The starting design is a nanobody that sits against its target, a nucleotidyltransferase family protein from Cytophagaceae, mainly through its CDR3 loop.

Target sequence: MTGLILAAGASSRLGEAKQLLVYQGQSLLERSIRLAFSVCKEVQVCLGAEVDQSIRIIEKLQKEFPTLSFVQVEHWDKGMGESLAVGLKTIDFSKDVLVLLCDLPFLTSTHLKNLTSMANPNRAIVASFQGVNSPPVLIPTSLRPLFNRWSGDQGLGKFWRQNPMLCEIIHFSDKFRDVDVPEDREYWGI

Starting nanobody: EVKLVESGGGLVQPGGSLRLSCAASGFTFSKYDLGWYRQTPGKQRDLVADISRDGSTYYGDSVKGRFTISRDNTKNTVYLQMNSLKPEDTAVYYCARYDDTAFIDRVYWGQGTQVTVSS

Co-folded model of the target and the binder:
Amino acid sequence: MTGLILAAGASSRLGEAKQLLVYQGQSLLERSIRLAFSVCKEVQVCLGAEVDQSIRIIEKLQKEFPTLSFVQVEHWDKGMGESLAVGLKTIDFSKDVLVLLCDLPFLTSTHLKNLTSMANPNRAIVASFQGVNSPPVLIPTSLRPLFNRWSGDQGLGKFWRQNPMLCEIIHFSDKFRDVDVPEDREYWGI
Amino acid sequence: EVKLVESGGGLVQPGGSLRLSCAASGFTFSKYDLGWYRQTPGKQRDLVADISRDGSTYYGDSVKGRFTISRDNTKNTVYLQMNSLKPEDTAVYYCARYDDTAFIDRVYWGQGTQVTVSS
Repeated sequence: MTGLILAAGASSRLGEAKQLLVYQGQSLLERSIRLAFSVCKEVQVCLGAEVDQSIRIIEKLQKEFPTLSFVQVEHWDKGMGESLAVGLKTIDFSKDVLVLLCDLPFLTSTHLKNLTSMANPNRAIVASFQGVNSPPVLIPTSLRPLFNRWSGDQGLGKFWRQNPMLCEIIHFSDKFRDVDVPEDREYWGI
Repeated sequence: EVKLVESGGGLVQPGGSLRLSCAASGFTFSKYDLGWYRQTPGKQRDLVADISRDGSTYYGDSVKGRFTISRDNTKNTVYLQMNSLKPEDTAVYYCARYDDTAFIDRVYWGQGTQVTVSS
């Protein structure tokens, strides 16, 4: 199974690149990479704007994690759907893909282990945190073709709501809180 | 503050019709997808219908062909026309606004309106 971290277009509402924000002594990007390696043997990172510092972080981590790689998403500003489609094309077609965002500081390896233990060859496994559906999402190989044409700012949440036969929702008791607006930075101490 | 206020619920005979309305305030209505859910006691809320900001619609299998969702962006209102009502349609109906950003799906709820279908 390969981890796919979407870190390409996350700064417009905060005015800076989310993946570079520091929480508890580590960038959100580094935290997400280390978290993905708790359950994945390989990790791919999608990058977009202001990539120099992100590449430096990844190159440093590649010394510890040789199977860490990245791809620059040329049209990252079209939305997260573009990053998903581009990232999936870089991953061996025979691999299940664990999709992660880099702006969820509350995520733990226990969340990922619980979610991946529910792996199903015919259904995606979607995390839900007190009713908020979000990555992490485990996409089985059988469903990957559905996302080859995923583009723009097309939302996964709407897709799962309208295709309940294609997914299973795993409920966690944790409260959902991302890093998206200035108030979230204050909440997390970032 | 996001506010969704449902109305139009009530008691109706099987085969009857009701029209639900949801008056929205506290956000730019035309920029959001909206929906209707329903809930029976002891069960999770079920998706009944969605309407996107571009007007495209989705219906759950149990209501397709009987229910119609619509929106009026000038009145900041979303509607659910319910025809050919059955006893199994009895539920509390909730208006929903979707805050669907960066693959995160958060739903804001109204207070609900009761629909009861019985003889």

Numbering is sequential along each chain and follows no antibody scheme. In CDR3, F103 fills a largely hydrophobic pocket lined by target L6, M80, G81, L84, P135 and L156, while D105 forms a salt bridge with target R161. In CDR2, S52 and Y58 reach target K158 and Q162, respectively. All structures and mutation effects here come from computational prediction, not measurement. Each design is built on the best so far, called the template.

What does I104S do in CDR3? It is predicted to destabilize the complex greatly. Isoleucine lies against target L101 and F176; serine keeps F176 and hydrogen-bonds to target S134 but loses L101. The new bond apparently cannot compensate for so much lost side chain.

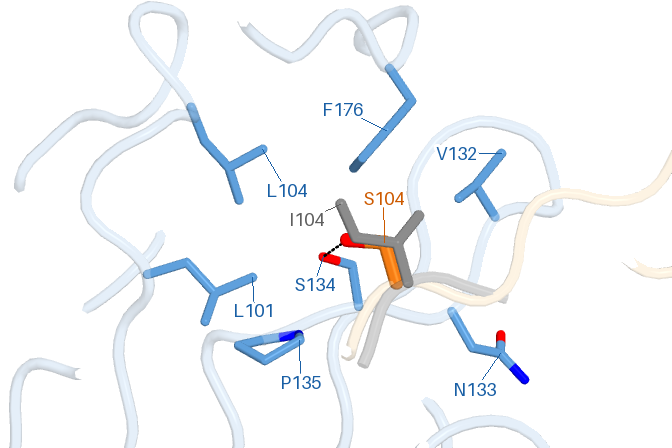
I104S near target L101, S134 and F176, with the old side chain gray, the new one orange and target residues blue. Throughout, dashed lines are the polar contacts of just the one model drawn; the text follows the consensus of the predictions, so the two can differ.

How does F103W fare in the pocket? This design is expected to be a much weaker binder. Tryptophan exchanges target G81 for L101, which binder I104 stops touching. The larger ring may crowd its neighbor.

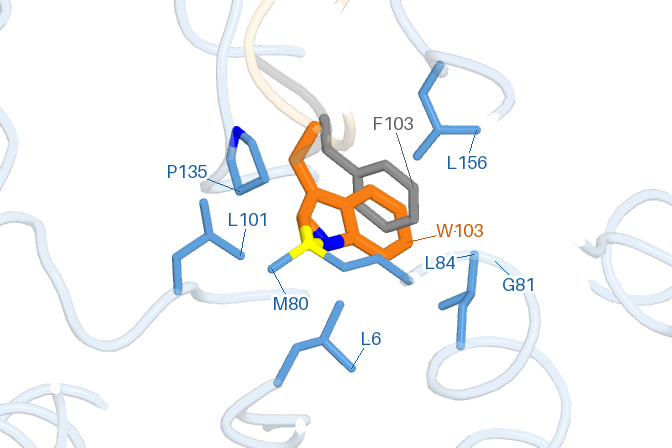
F103W among target M80, G81, L101 and L156.

What happens when D105E lengthens a CDR3 acid? The nanobody is predicted to bind better, and this design becomes the template. Glutamate keeps the salt bridge to target R161 and the backbone hydrogen bond with target N133, while binder Y58 loses its hydrogen bond to target Q162. The contacts show no obvious gain, though the extra reach may ease the salt bridge's geometry.

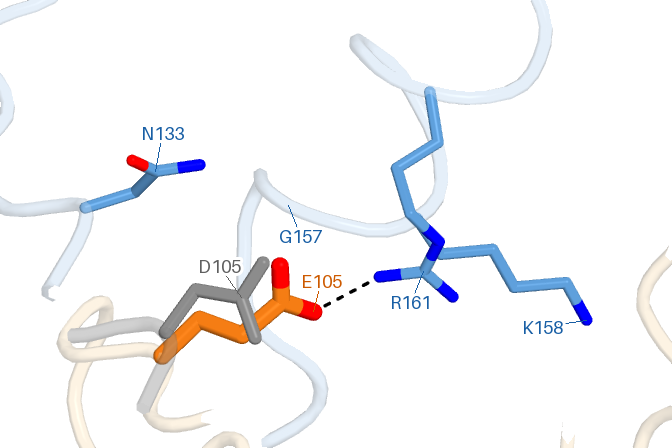
D105E beside target N133, G157 and R161.

What of R53D and Y58E in CDR2, with Y98D and D100S in CDR3? Predicted binding is far worse, and the nanobody cannot be placed reliably. In the template, R53 has no consistent partner, while Y58, Y98 and D100 meet target Q162, R161 and G155, respectively. Losing both aromatic rings is a plausible cause, but no mutation is isolated.

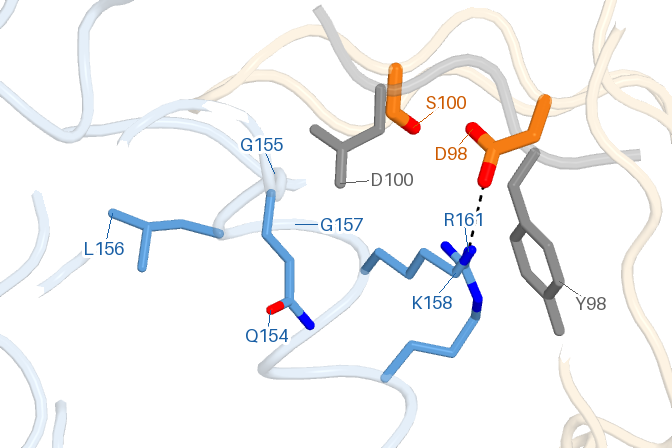
D100S and Y98D near target G155, K158 and R161.

Suppose A102T and F103I come together at the pocket: what follows? The pair is predicted to destabilize the complex. Where alanine only grazes target M80 and L101, threonine makes hydrogen bonds with the target backbone at G81 and L156. Isoleucine, however, gives up the ring's contacts with target G81, W150 and G155, which may outweigh those bonds.

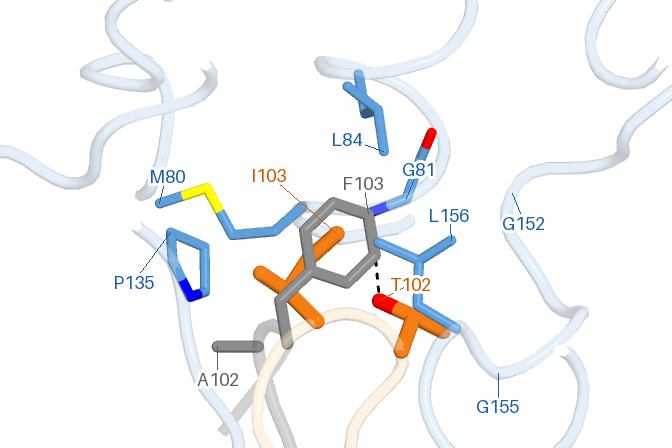
F103I and A102T among target M80, G81 and L156.

How do D50S, Y58L, Y98F and A102L combine across CDR2 and CDR3? A weaker binder is expected. L102 gains backbone hydrogen bonds with target L156 and G157, and L58 and F98 keep their partners. But binder D50's salt bridge to target R161 and hydrogen bond to target Q162 give way to a serine hydrogen bond with R161. The lost charge is one possible cause.

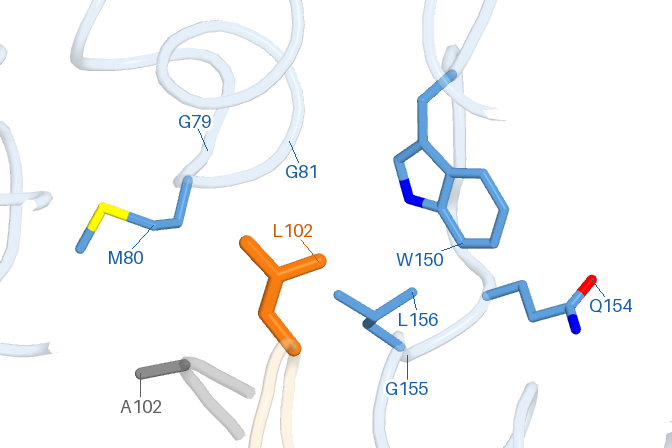
A102L beside target M80, G81 and L156.

What is the effect of D100Y in CDR3? The design is predicted to bind more weakly. Either side chain rests on target G155, so the contacts offer little explanation. An acid may better suit the nearby positive charges of target K158 and R161.

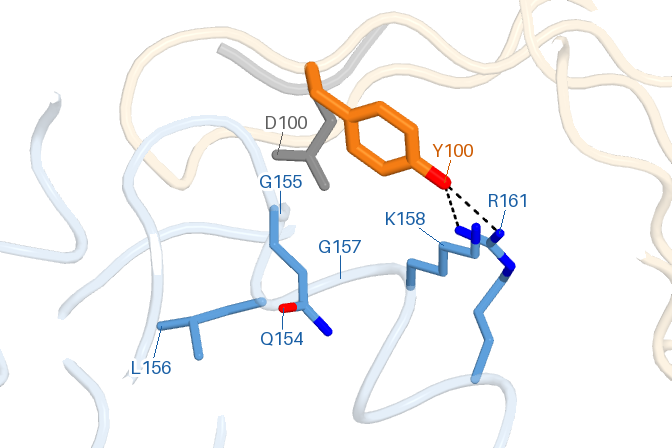
D100Y near target G155, K158 and R161.

What does removing a hydroxyl through Y58F do? Predicted binding is essentially unchanged, and the template keeps tyrosine. Both rings lie against target Q162, suggesting that the hydroxyl is dispensable.

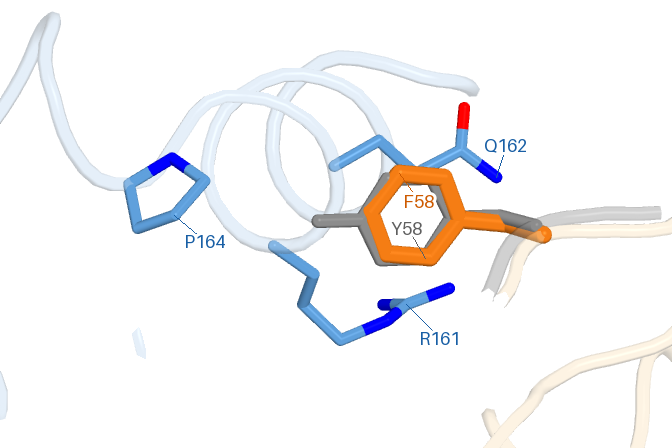
Y58F beside target R161, Q162 and P164.

And Y58P, at the same position? This mutation is predicted to destabilize the complex. Proline hardly reaches target Q162, binder D50 loses its hydrogen bond to that residue, and framework L47 parts from target R161. Proline lacks both an aromatic face and a backbone NH, so it may unsettle this part of the nanobody.

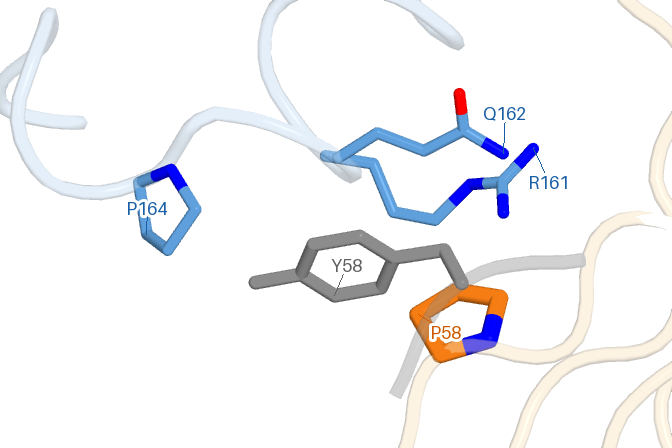
Y58P beside target R161, Q162 and P164.

What results from Y98H, D100T, A102V and R106H, all in CDR3? The nanobody is predicted to bind worse. H98 adds a hydrogen bond to target R161, and V102 a backbone bond with target L156. Meanwhile T100 only skims the surface, and H106 loses arginine's contact with target F176 and salt bridge to target D178. Those losses may dominate, though the effects cannot be separated.

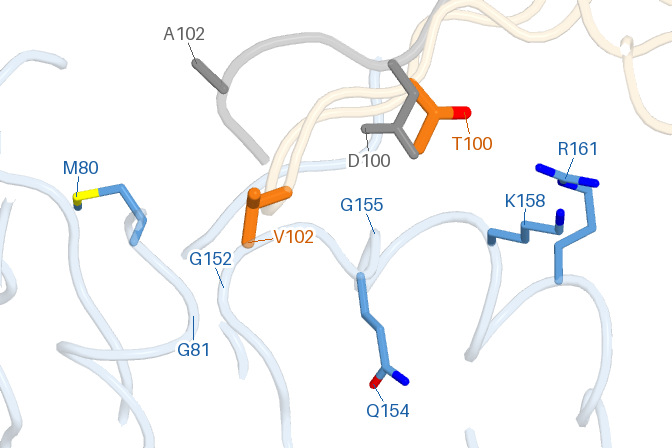
A102V and D100T near target M80, G155 and K158, with the old binder laid onto the new pose.

How does F103I behave alone? It is expected to make a weaker binder. Isoleucine touches target M80, L101 and P135 but leaves much of the pocket, including L6, L84 and L156. A short, branched chain probably fills this space less well than a flat ring.

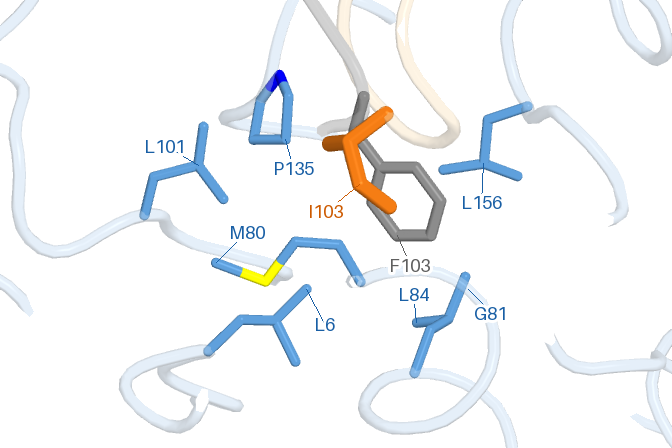
F103I among target L6, M80, L84 and L156.

What if CDR3 takes D100S, A102F, I104P and V107T? Together they are predicted to destabilize the complex severely. F102 meets target R13 and D180, outside the pocket, and P104 trades target L101 for S134; S100 and T107 make little or no contact. Binder E105 loses its backbone bond with target N133, and binder R106 leaves target V132. The loop seems to shift, perhaps because proline restricts its backbone.

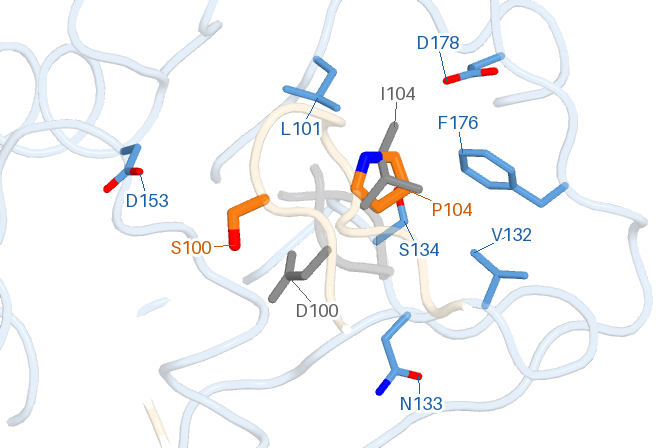
I104P and D100S near target S134, D153 and F176.

Where do the ring swaps Y98F and F103H lead? The design is predicted to bind more tightly and becomes the template. F98 stays against target R161. H103 keeps much of the pocket contact and adds hydrogen bonds to the backbones of target M80 and L156. Salt bridges also form from binder D33 to target K158 and from binder D100 to target R161. These polar gains may explain the result, but neither mutation can take sole credit.

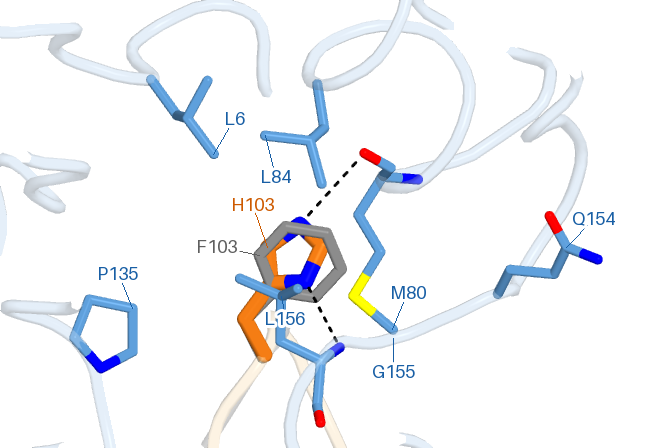
F103H among target M80, L84, P135 and L156.

What does A102F do alone on this template? Binding is predicted to be much weaker. Unlike alanine, the ring settles against target M80, G81, W150 and L156, but binder H103 loses its hydrogen bond to M80 and its contacts with target L84 and G155. The neighbors appear to compete for space.

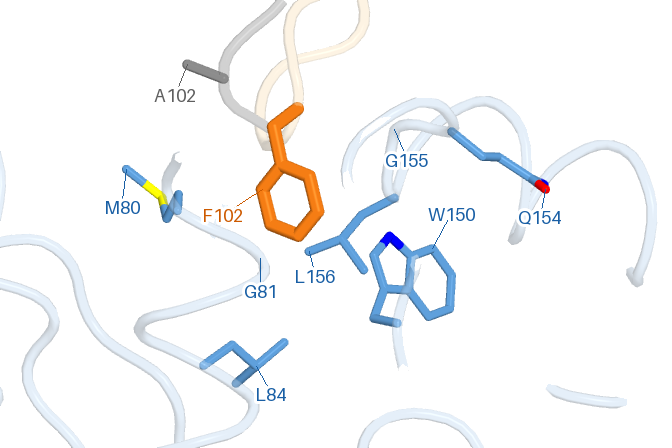
A102F near target M80, W150 and L156, with the old binder laid onto the new pose.

What if A102F comes with Y58F, H103F and I104Q? This combination is predicted to stabilize the complex, and it becomes the template. F102 covers target G81, L84, W150 and G155, while F103 covers target L6, L101 and P135, and they share M80 and L156. Q104 gives up target L101 but keeps F176, reaches V132 and hydrogen-bonds to S134. F58 stays against target Q162, without tyrosine's hydrogen bond. Phenylalanine at 103 may tolerate a bulky neighbor because, unlike histidine, it has no side-chain hydrogen bonds to align, although the other mutations could also contribute.

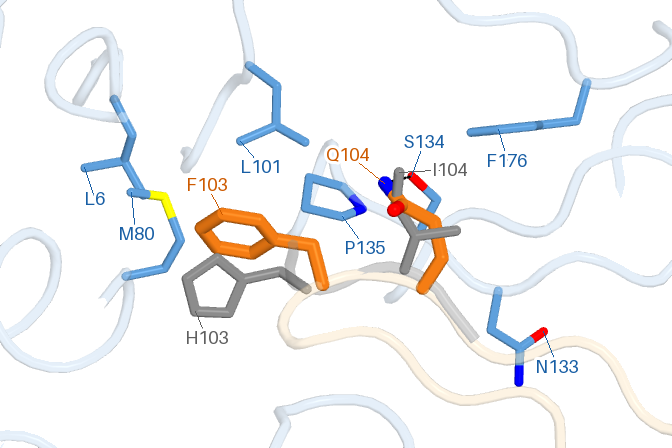
H103F and I104Q among target L6, L101, S134 and F176.

How does F98D fare opposite target R161? It is predicted to bind far worse, with no dependable binding arrangement emerging. An acid might seem a natural partner for arginine, but both designs carrying D98 lose a defined pose. This suggests that the position needs a ring for the arginine to lie against.

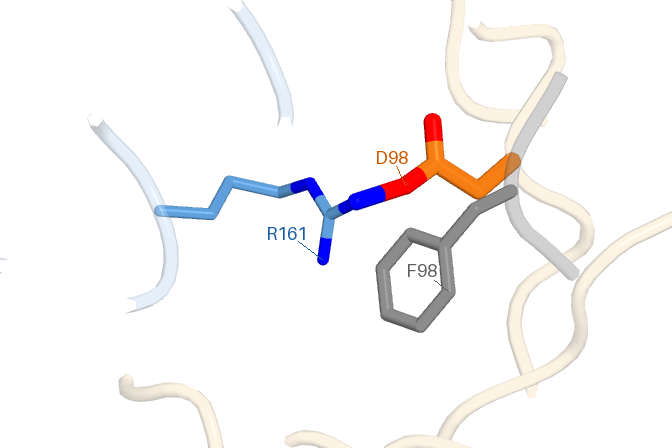
F98D beside target R161.

What comes of F58L, F103Y, E105T and R106V? A much weaker binder is expected. L58, Y103 and V106 keep their predecessors' partners. T105 retains the backbone bond with target N133 and hydrogen-bonds to target G157, but loses the salt bridge to target R161. That loss may be costly, as may placing tyrosine's hydroxyl in a hydrophobic pocket.

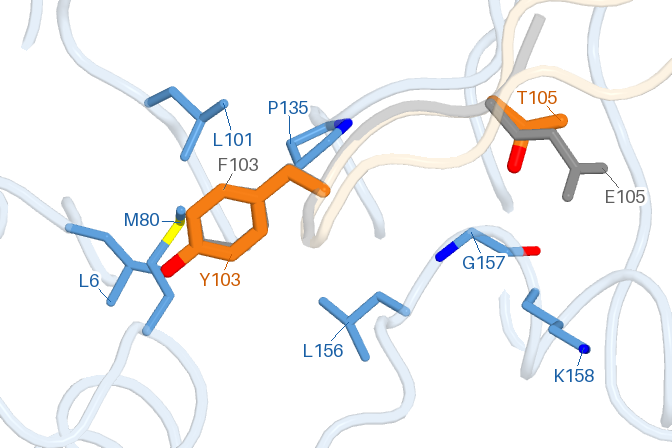
F103Y and E105T near target L6, M80, L156 and G157.

How do F58S and F103I act together? They are predicted to destabilize the complex sharply. Serine loses the ring's hold on target Q162, isoleucine no longer reaches target L6, and binder D100 loses its salt bridge to target R161. Shrinking both side chains probably loosens the CDR2 and CDR3 contacts at once.

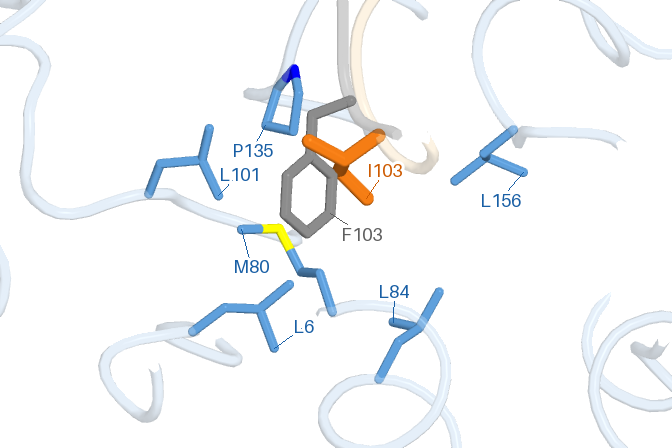
F103I among target L6, M80, L101 and P135.

The best design overall carries Y58F, Y98F, A102F, I104Q and D105E, with phenylalanine restored at 103, and is predicted to bind far better than the starting nanobody.

Its sequence: EVKLVESGGGLVQPGGSLRLSCAASGFTFSKYDLGWYRQTPGKQRDLVADISRDGSTFYGDSVKGRFTISRDNTKNTVYLQMNSLKPEDTAVYYCARFDDTFFQERVYWGQGTQVTVSS

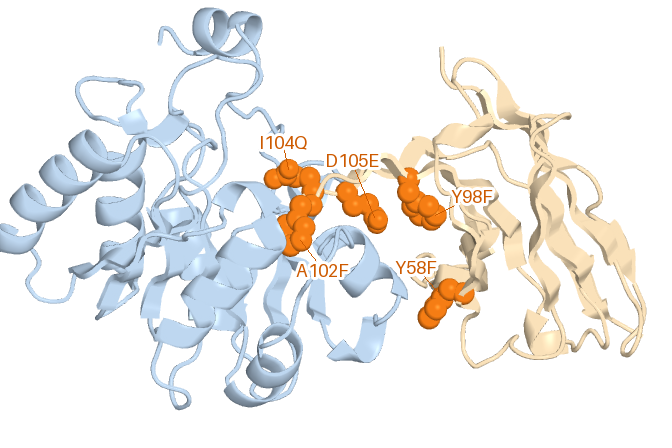
The final complex, with the target pale blue, the binder pale orange and side chains that differ from the start as orange spheres.

The predictions favor a binder that fills the target's hydrophobic pocket around M80 and L156 with phenylalanines at 102 and 103. Histidine also serves at 103 beside a small alanine, but poorly beside F102. Position 104 seems to need a side chain of some length, isoleucine or glutamine, against target F176, and the backbone at 105 should stay paired with target N133. Around target R161, the favored arrangement is a ring at binder position 98 with acids at 50, 100 and 105, the last preferably glutamate. Binder D33 pairs with target K158, and a ring at 58 rests on target Q162. The predictions disfavor tryptophan or isoleucine at 103, serine at 104, aspartate at 98, tyrosine at 100 and proline at 58.